The site on this MoaB/Mog domain-containing protein from the TACK group posed a problem of mixed chemistry. Its largely helical surface interleaved hydrophobic side chains with polar and charged ones, many of them acidic. A binder, here an antibody Fv, had to cover the greasy patches without burying charges that lacked partners.

Target sequence: MSESTRKHKTEAPTKLRFAIFTCSTSRYQQLKERGQVKDVSGDLIESALKNAGHAVSIRKIISDDRIMIEESARHVLGSPDIDAAVFCGGTGITSTDVTIETVTPLLEKTLPGFGETFRRFSYDQIGSASILSRAIAGVAKGKAFFCIPGSPDAVGLCLERLILAEAGHVVKHARE

Starting Fv: VH: QVQLQESGPGLVAPSQSLSITCTVSGFSLTDYILNWVRQPPGKGLEWLGMIGGGGYTEYNSALKSRLSISKDNSKSQVFLKMNSLHTDDTARYYCARQRGSRLDYWGQGTTVTVSS VL: DIVLTQSPASLSASVGETVTITCRASGNIGINVAWYQQKQGKSPQLLVYYPFILHDGVPSRFSGSGSGTQYSLKINSLQPDDFGSYYCQHRRNFRLTFGGGTKLEIK

Numbering is sequential along each chain, not by an antibody scheme. Binder residues are marked heavy or light, and the others belong to the target. All structures and binding effects were computed, and none was tested experimentally.

In the starting model, light Ile31, Tyr50, Phe52 and Ile53 covered a patch comprising Val40, Leu44, Ala48 and Pro152. Heavy Arg102 and light Tyr50 made polar contacts with Asp153, while light Asn32 and Arg91 engaged Glu160. Each variant was compared with the parent sequence, meaning the best design up to that point.

## Variant 1: heavy 30 and 102, light 52

Replacing heavy Thr30 with Leu, heavy Arg102 with Lys and light Phe52 with Gln greatly reduced predicted binding. Heavy Thr30 had only grazed Ile126 and Gly127, but heavy Arg102 had formed a salt bridge with Asp153, and light Phe52 had rested against Asp43, Leu44 and Ser47. The variant had no reliable bound structure, and the loss could not be assigned to one replacement.

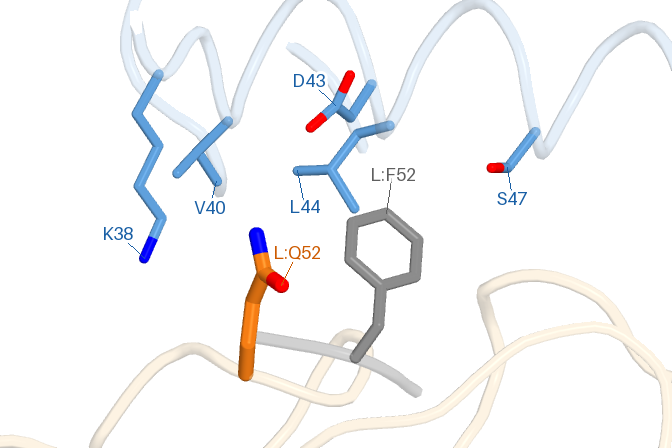
Light Phe52 to Gln near Val40, Asp43, Leu44 and Ser47, with the old side chain in gray, the new one in orange and target residues in blue. These views use one predicted model apiece and draw its polar contacts as dashes; the description keeps to bonds found in a majority of the models.

## Variant 2: light 31

Light Ile31 to Phe was computed to be strongly unfavorable. In CDR-L1, the isoleucine had fitted against Leu44 and Ala48. Phenylalanine is also hydrophobic, but its broad, rigid ring may have suited this helix face poorly. The model did not settle on a binding mode that could confirm this.

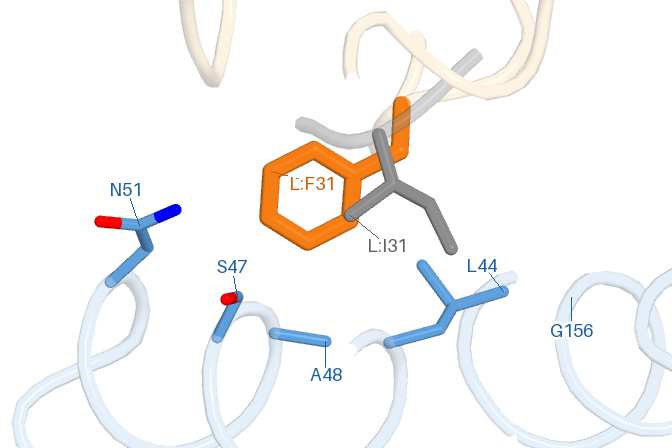
Light Ile31 to Phe beside Leu44, Ser47, Ala48 and Asn51.

## Variant 3: light 30

With light Gly30 to Tyr, the Fv was predicted to bind more weakly. The glycine had lain at the rim, just brushing Asn51. A large aromatic group may have been hard to accommodate there, although the variant's placement was too uncertain to tell.

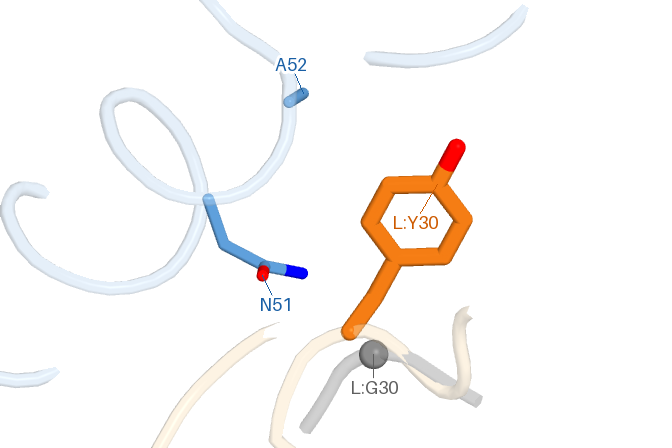
Light Gly30 to Tyr near Asn51 and Ala52, with the variant superimposed on the earlier design's pose.

## Variant 4: heavy 102, light 93

Heavy Arg102 to Lys together with light Asn93 to Tyr had a large negative predicted effect, and no dependable complex emerged. Light Asn93 had made only glancing contact with Glu160 and Arg161. Lysine preserves arginine's charge but lacks the flat guanidinium group that pairs so well with a carboxylate such as Asp153. Both variants carrying heavy Lys102 fared badly, which cast suspicion on it without isolating it.

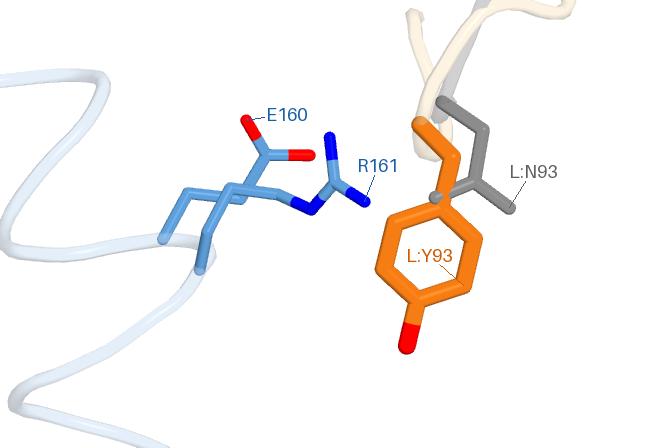
Light Asn93 to Tyr beside Glu160 and Arg161.

## Variant 5: heavy 99 and 100, light 91

Predicted binding was improved by heavy Arg99 to Lys, heavy Gly100 to Phe and light Arg91 to Lys. In CDR-H3, heavy Gly100 had scarcely reached Asp153, whereas the new ring lay against Gln125, Asp153 and Leu157. Heavy Lys99 remained peripheral. Light Lys91 kept the salt bridge to Glu160 without the arginine's close approach to the like-charged Arg161. Elsewhere, light Ile53 gained contact with Pro152 and light Phe94 left Asp124.

Added packing and reduced repulsion were both plausible causes, but their shares could not be separated. All three replacements entered the parent sequence.

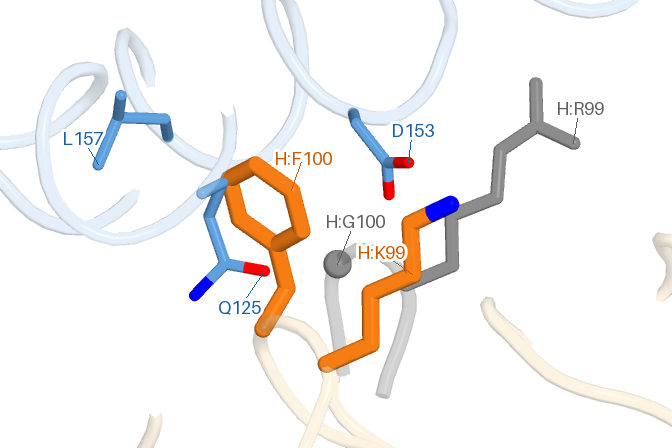
Heavy Gly100 to Phe and heavy Arg99 to Lys, with Gln125, Asp153 and Leu157.

## Variant 6: light 30, 32 and 50

The combination of light Gly30 to Leu, light Asn32 to Leu and light Tyr50 to Leu was predicted to bind far more weakly, with no trustworthy structure. Light Asn32 had hydrogen-bonded to Glu160. Light Tyr50 had done the same with Asp153 while covering Leu44, Pro152 and Gly156. Leucine side chains cannot donate hydrogen bonds, so depriving these carboxylates of partners was a likely cost. The part played by the peripheral light Leu30 was unresolved.

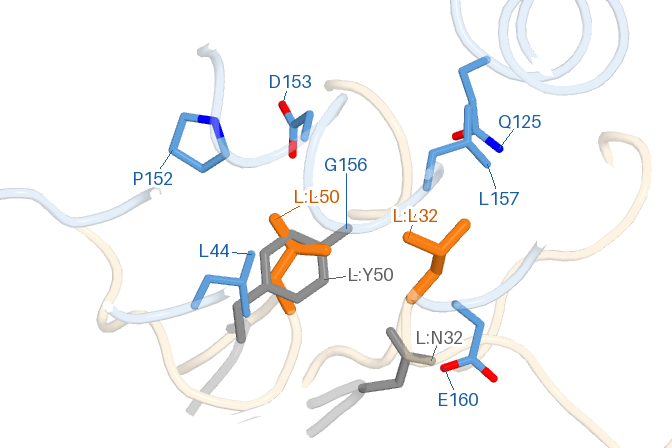
Light Tyr50 to Leu and light Asn32 to Leu, with Leu44, Pro152, Asp153 and Glu160.

## Variant 7: light 31 and 52

Light Ile31 to Phe, now paired with light Phe52 to Gln, reduced predicted binding. Light Phe31 retained the contacts with Leu44, Ala48 and Gly156 and extended to Leu159 and Glu160. Meanwhile, light Gln52 gave up the ring's packing on Asp43 and Leu44, only skimming Asp43, and light Tyr50 lost Gly156. As in variant 2, phenylalanine at light 31 accompanied a loss, suggesting that a wider reach did not amount to a better fit.

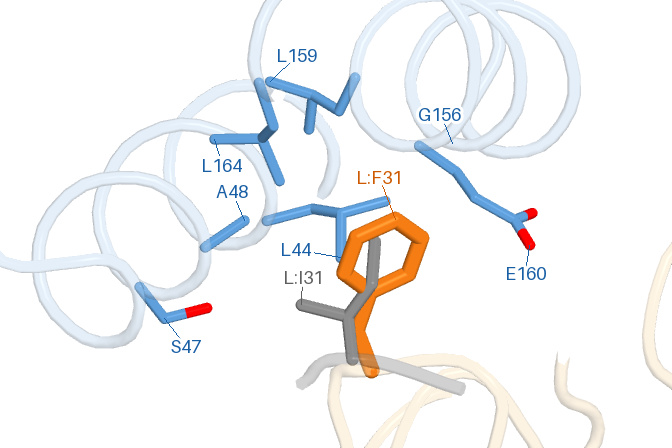
Light Ile31 to Phe among Leu44, Ala48, Gly156, Leu159 and Glu160.

## Variant 8: heavy 52, 54 and 100

After heavy Gly52 to Ser, heavy Gly54 to Glu and heavy Phe100 to Pro, predicted binding was essentially unchanged. Neither CDR-H2 glycine had held a steady contact. Heavy Ser52 added none, and heavy Glu54 sat near Asp124, a potentially repulsive pairing. Heavy Pro100 lost Leu157 but still covered Gln125 and Asp153, hinting that this position did not strictly need an aromatic ring. The parent sequence was retained.

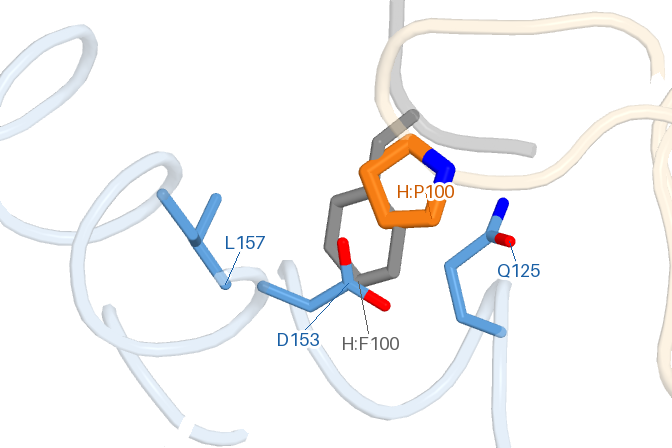
Heavy Phe100 to Pro beside Gln125, Asp153 and Leu157.

## Variant 9: heavy 53 and 54

Heavy Gly53 to Leu with heavy Gly54 to Glu was computed to be favorable. Where the glycines had offered no lasting contact, heavy Leu53 now leaned on Asp124, and heavy Glu54 lay against Tyr123 and hydrogen-bonded to it. Heavy Phe100 exchanged Leu157 for Ile126, and light Tyr50 lost Gly156.

The same glutamate had sat near a like charge in variant 8, so its value apparently depended on the neighboring residues. Both replacements were carried forward.

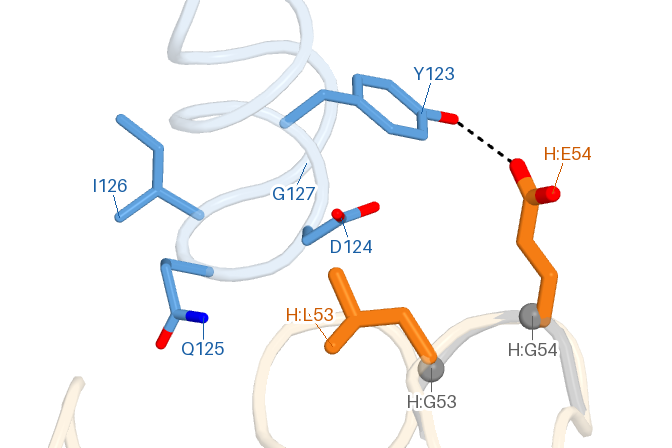
Heavy Gly53 to Leu and heavy Gly54 to Glu near Tyr123, Asp124 and Ile126, with the old binder superimposed on the new pose.

## Variant 10: light 31

The predicted effect of light Ile31 to Lys was strongly negative. The isoleucine had occupied a nonpolar spot formed by Leu44, Ala48 and Gly156. No convincing complex was obtained, but burying a charged amine there would probably have cost hydration with little in return, even on a target rich in acids.

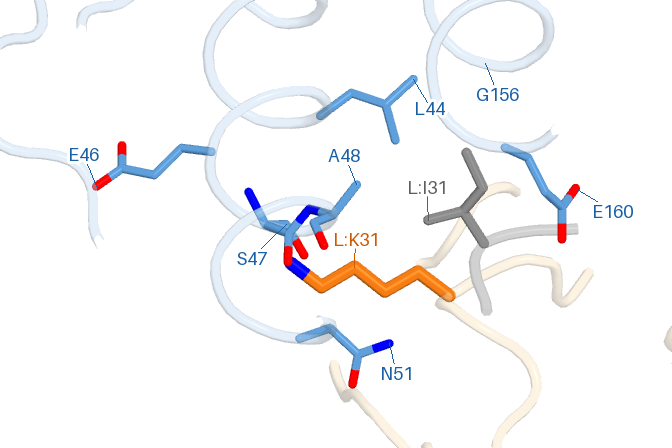
Light Ile31 to Lys near Leu44, Ala48, Gly156 and Glu160, with the variant superimposed on the earlier design's pose.

## Variant 11: heavy 99, light 52

Heavy Lys99 to Phe and light Phe52 to Asn together reduced predicted binding sharply, leaving the binding mode undefined. Heavy Lys99 had made only slight contact with Asp153, although its charge may have complemented that acid. Asparagine may also have been too short to replace the light Phe52 ring against Asp43 and Leu44. Either replacement, or both, could have been responsible.

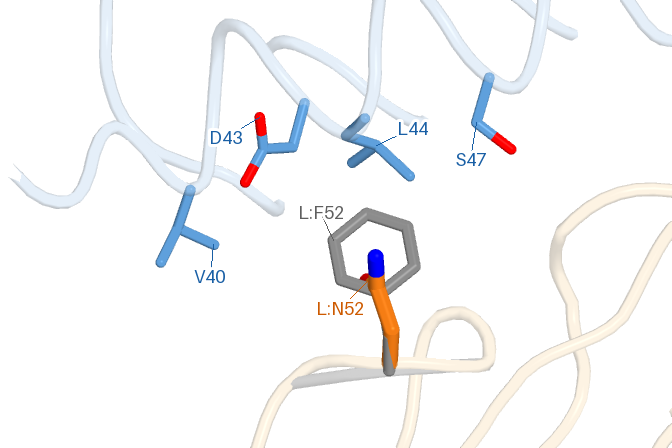
Light Phe52 to Asn near Val40, Asp43, Leu44 and Ser47, with the variant superimposed on the earlier design's pose.

## Variant 12: light 29

The variant with light Ile29 to Arg was predicted to bind more tightly. Neither side chain touched the target consistently, so direct contact did not explain the gain. Other residues shifted: light Ile31 reached Leu159, light Tyr50 regained Gly156 and light Phe94 returned to Asp124, while light Tyr50 and Ile53 lost Pro152. An indirect adjustment of CDR-L1 was one possibility. The arginine joined the parent sequence.

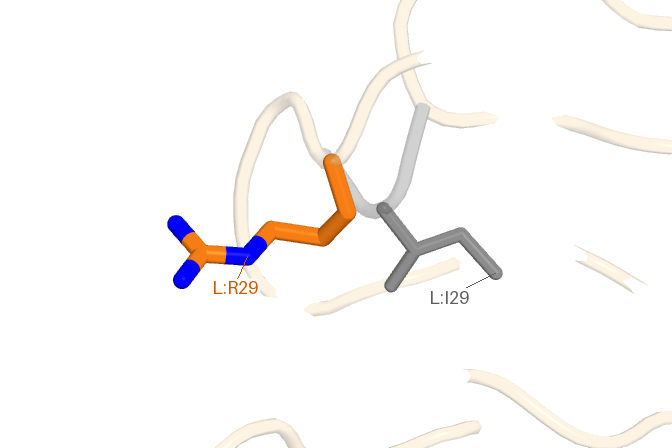
Light Ile29 to Arg, with no target residue close enough to be drawn.

## Variant 13: light 30

Light Gly30 to Leu, this time alone, improved predicted binding. The glycine had no steady contact in this parent sequence, and the leucine only brushed Asn51. However, light Arg29 now lay against Ala52, and light Tyr50 and Ile53 recovered Pro152, while light Ile31 and Tyr50 lost Gly156. The leucine may have helped seat the loop, and it was kept.

Bulk alone seemed insufficient, since tyrosine here had been unfavorable in an earlier parent sequence. The result also pointed toward light 32 and 50 as the likelier sources of the loss in variant 6.

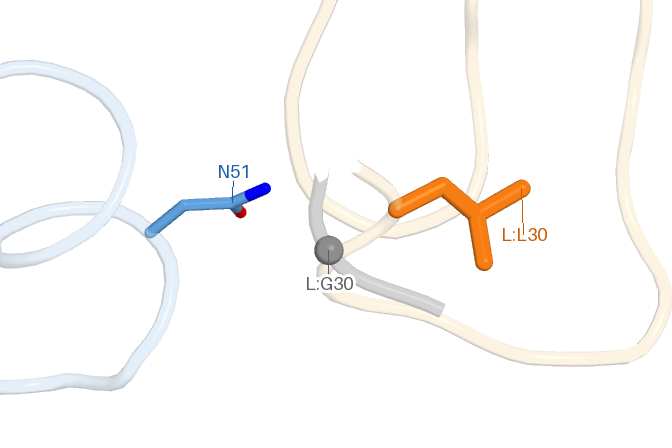
Light Gly30 to Leu beside Asn51.

## Variant 14: light 93

Light Asn93 to Asp made no appreciable difference to predicted binding. A marginal contact with Arg161 became a salt bridge, but ion pairs at the edge of an interface often only repay the cost of shedding water. The parent sequence kept its asparagine.

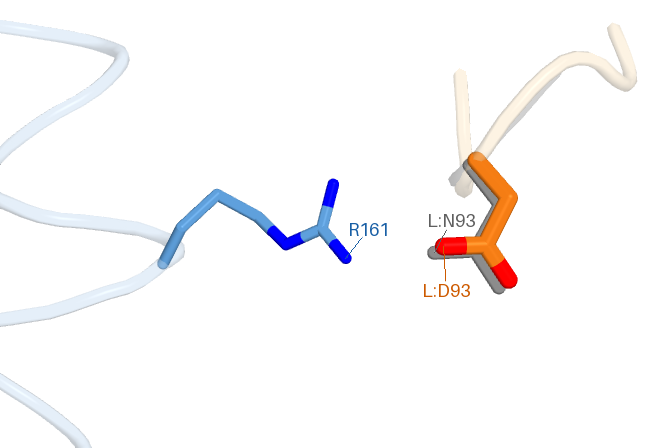
Light Asn93 to Asp beside Arg161.

## Variant 15: light 52

On its own, light Phe52 to Gln left predicted binding about the same and was not adopted. Packing against Asp43 and Leu44 gave way to a hydrogen bond with Ser47, apparently an even trade. This suggested that the accompanying replacements had mattered more in variants 1 and 7, although those had different parent sequences and the glutamine had not made this bond in variant 7.

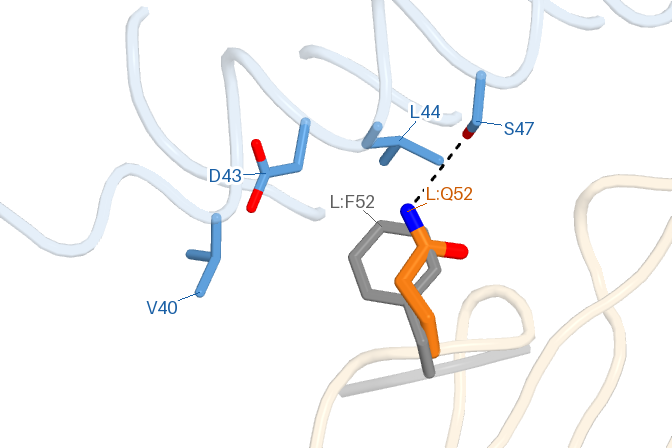
Light Phe52 to Gln with Val40, Asp43, Leu44 and Ser47.

## Variant 16: heavy 101

For heavy Ser101 to Lys, the predicted effect was negative. The serine had no regular partner on the target. The lysine formed a salt bridge with Glu160 but also approached Arg161, and neighboring heavy Phe100 lost its backbone hydrogen bond to Gln125. Repulsion and the disturbance of CDR-H3 probably outweighed the new ion pair.

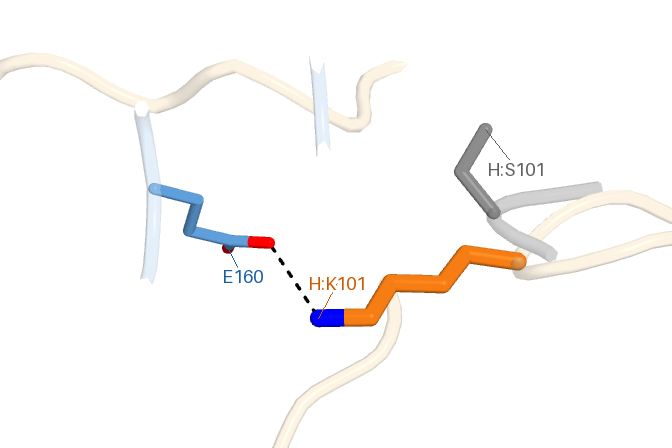
Heavy Ser101 to Lys beside Glu160.

## Variant 17: heavy 33 and 101

Heavy Ile33 to His combined with heavy Ser101 to Lys was computed to be unfavorable. The isoleucine had only grazed Asp124 and Gln125, whereas the histidine hydrogen-bonded to the Asp124 backbone. The lysine again paired with Glu160 close to Arg161. Packing was lost between heavy Leu53 and Ile126, heavy Glu54 and Tyr123, and light Phe94 and Asp124. The histidine thus did not rescue the lysine, and its own effect remained unknown.

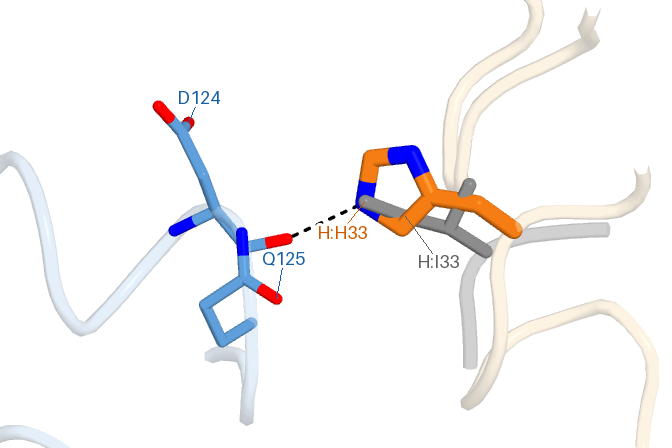
Heavy Ile33 to His beside Asp124 and Gln125.

## The final design and what the site favored

Variant 13 was the best overall, predicted to bind far more tightly than the starting Fv and with a confidently modeled interface. It carried heavy Leu53, Glu54, Lys99 and Phe100, and light Arg29, Leu30 and Lys91.

Final Fv: VH: QVQLQESGPGLVAPSQSLSITCTVSGFSLTDYILNWVRQPPGKGLEWLGMIGLEGYTEYNSALKSRLSISKDNSKSQVFLKMNSLHTDDTARYYCARQKFSRLDYWGQGTTVTVSS VL: DIVLTQSPASLSASVGETVTITCRASGNRLINVAWYQQKQGKSPQLLVYYPFILHDGVPSRFSGSGSGTQYSLKINSLQPDDFGSYYCQHKRNFRLTFGGGTKLEIK

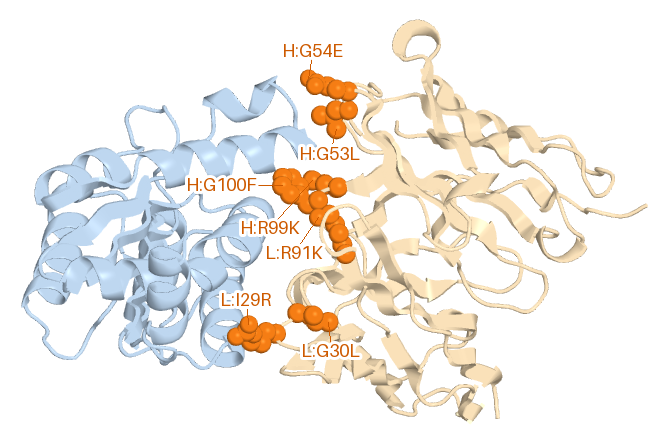
The final complex, with the target in pale blue, the binder in pale orange and side chains that differ from the start as orange spheres.

The predictions favored a nonpolar light-chain center, with a branched aliphatic side chain at light 31 against Ala48 and Leu159, and light Ile53 against Val40 and Pro152. Light Tyr50 combined a ring for Leu44 and Pro152 with a hydrogen bond to Asp153. Heavy Arg102 also paired with Asp153, and light Asn32 with Glu160. None of these three was replaced alone, but every variant that altered them had much weaker predicted binding.

On the heavy side, the models favored side chains in place of glycines: heavy Leu53 against Ile126, heavy Glu54 hydrogen-bonded to Tyr123, and heavy Phe100 over Gln125, Ile126 and Asp153. At the rim, light Arg29 and Leu30 helped, perhaps partly through loop positioning, near the backbone hydrogen bond from light Gly68 to Asn51. Light 52 accepted Phe or Gln, and light 93 accepted Asn or Asp.

The predictions argued against Phe or Lys at light 31, Tyr at light 30, and Lys at heavy 101, where reaching Glu160 also meant approaching Arg161. Overall, they favored keeping the existing partners of the target's acids and extending the packing around them over adding further salt bridges.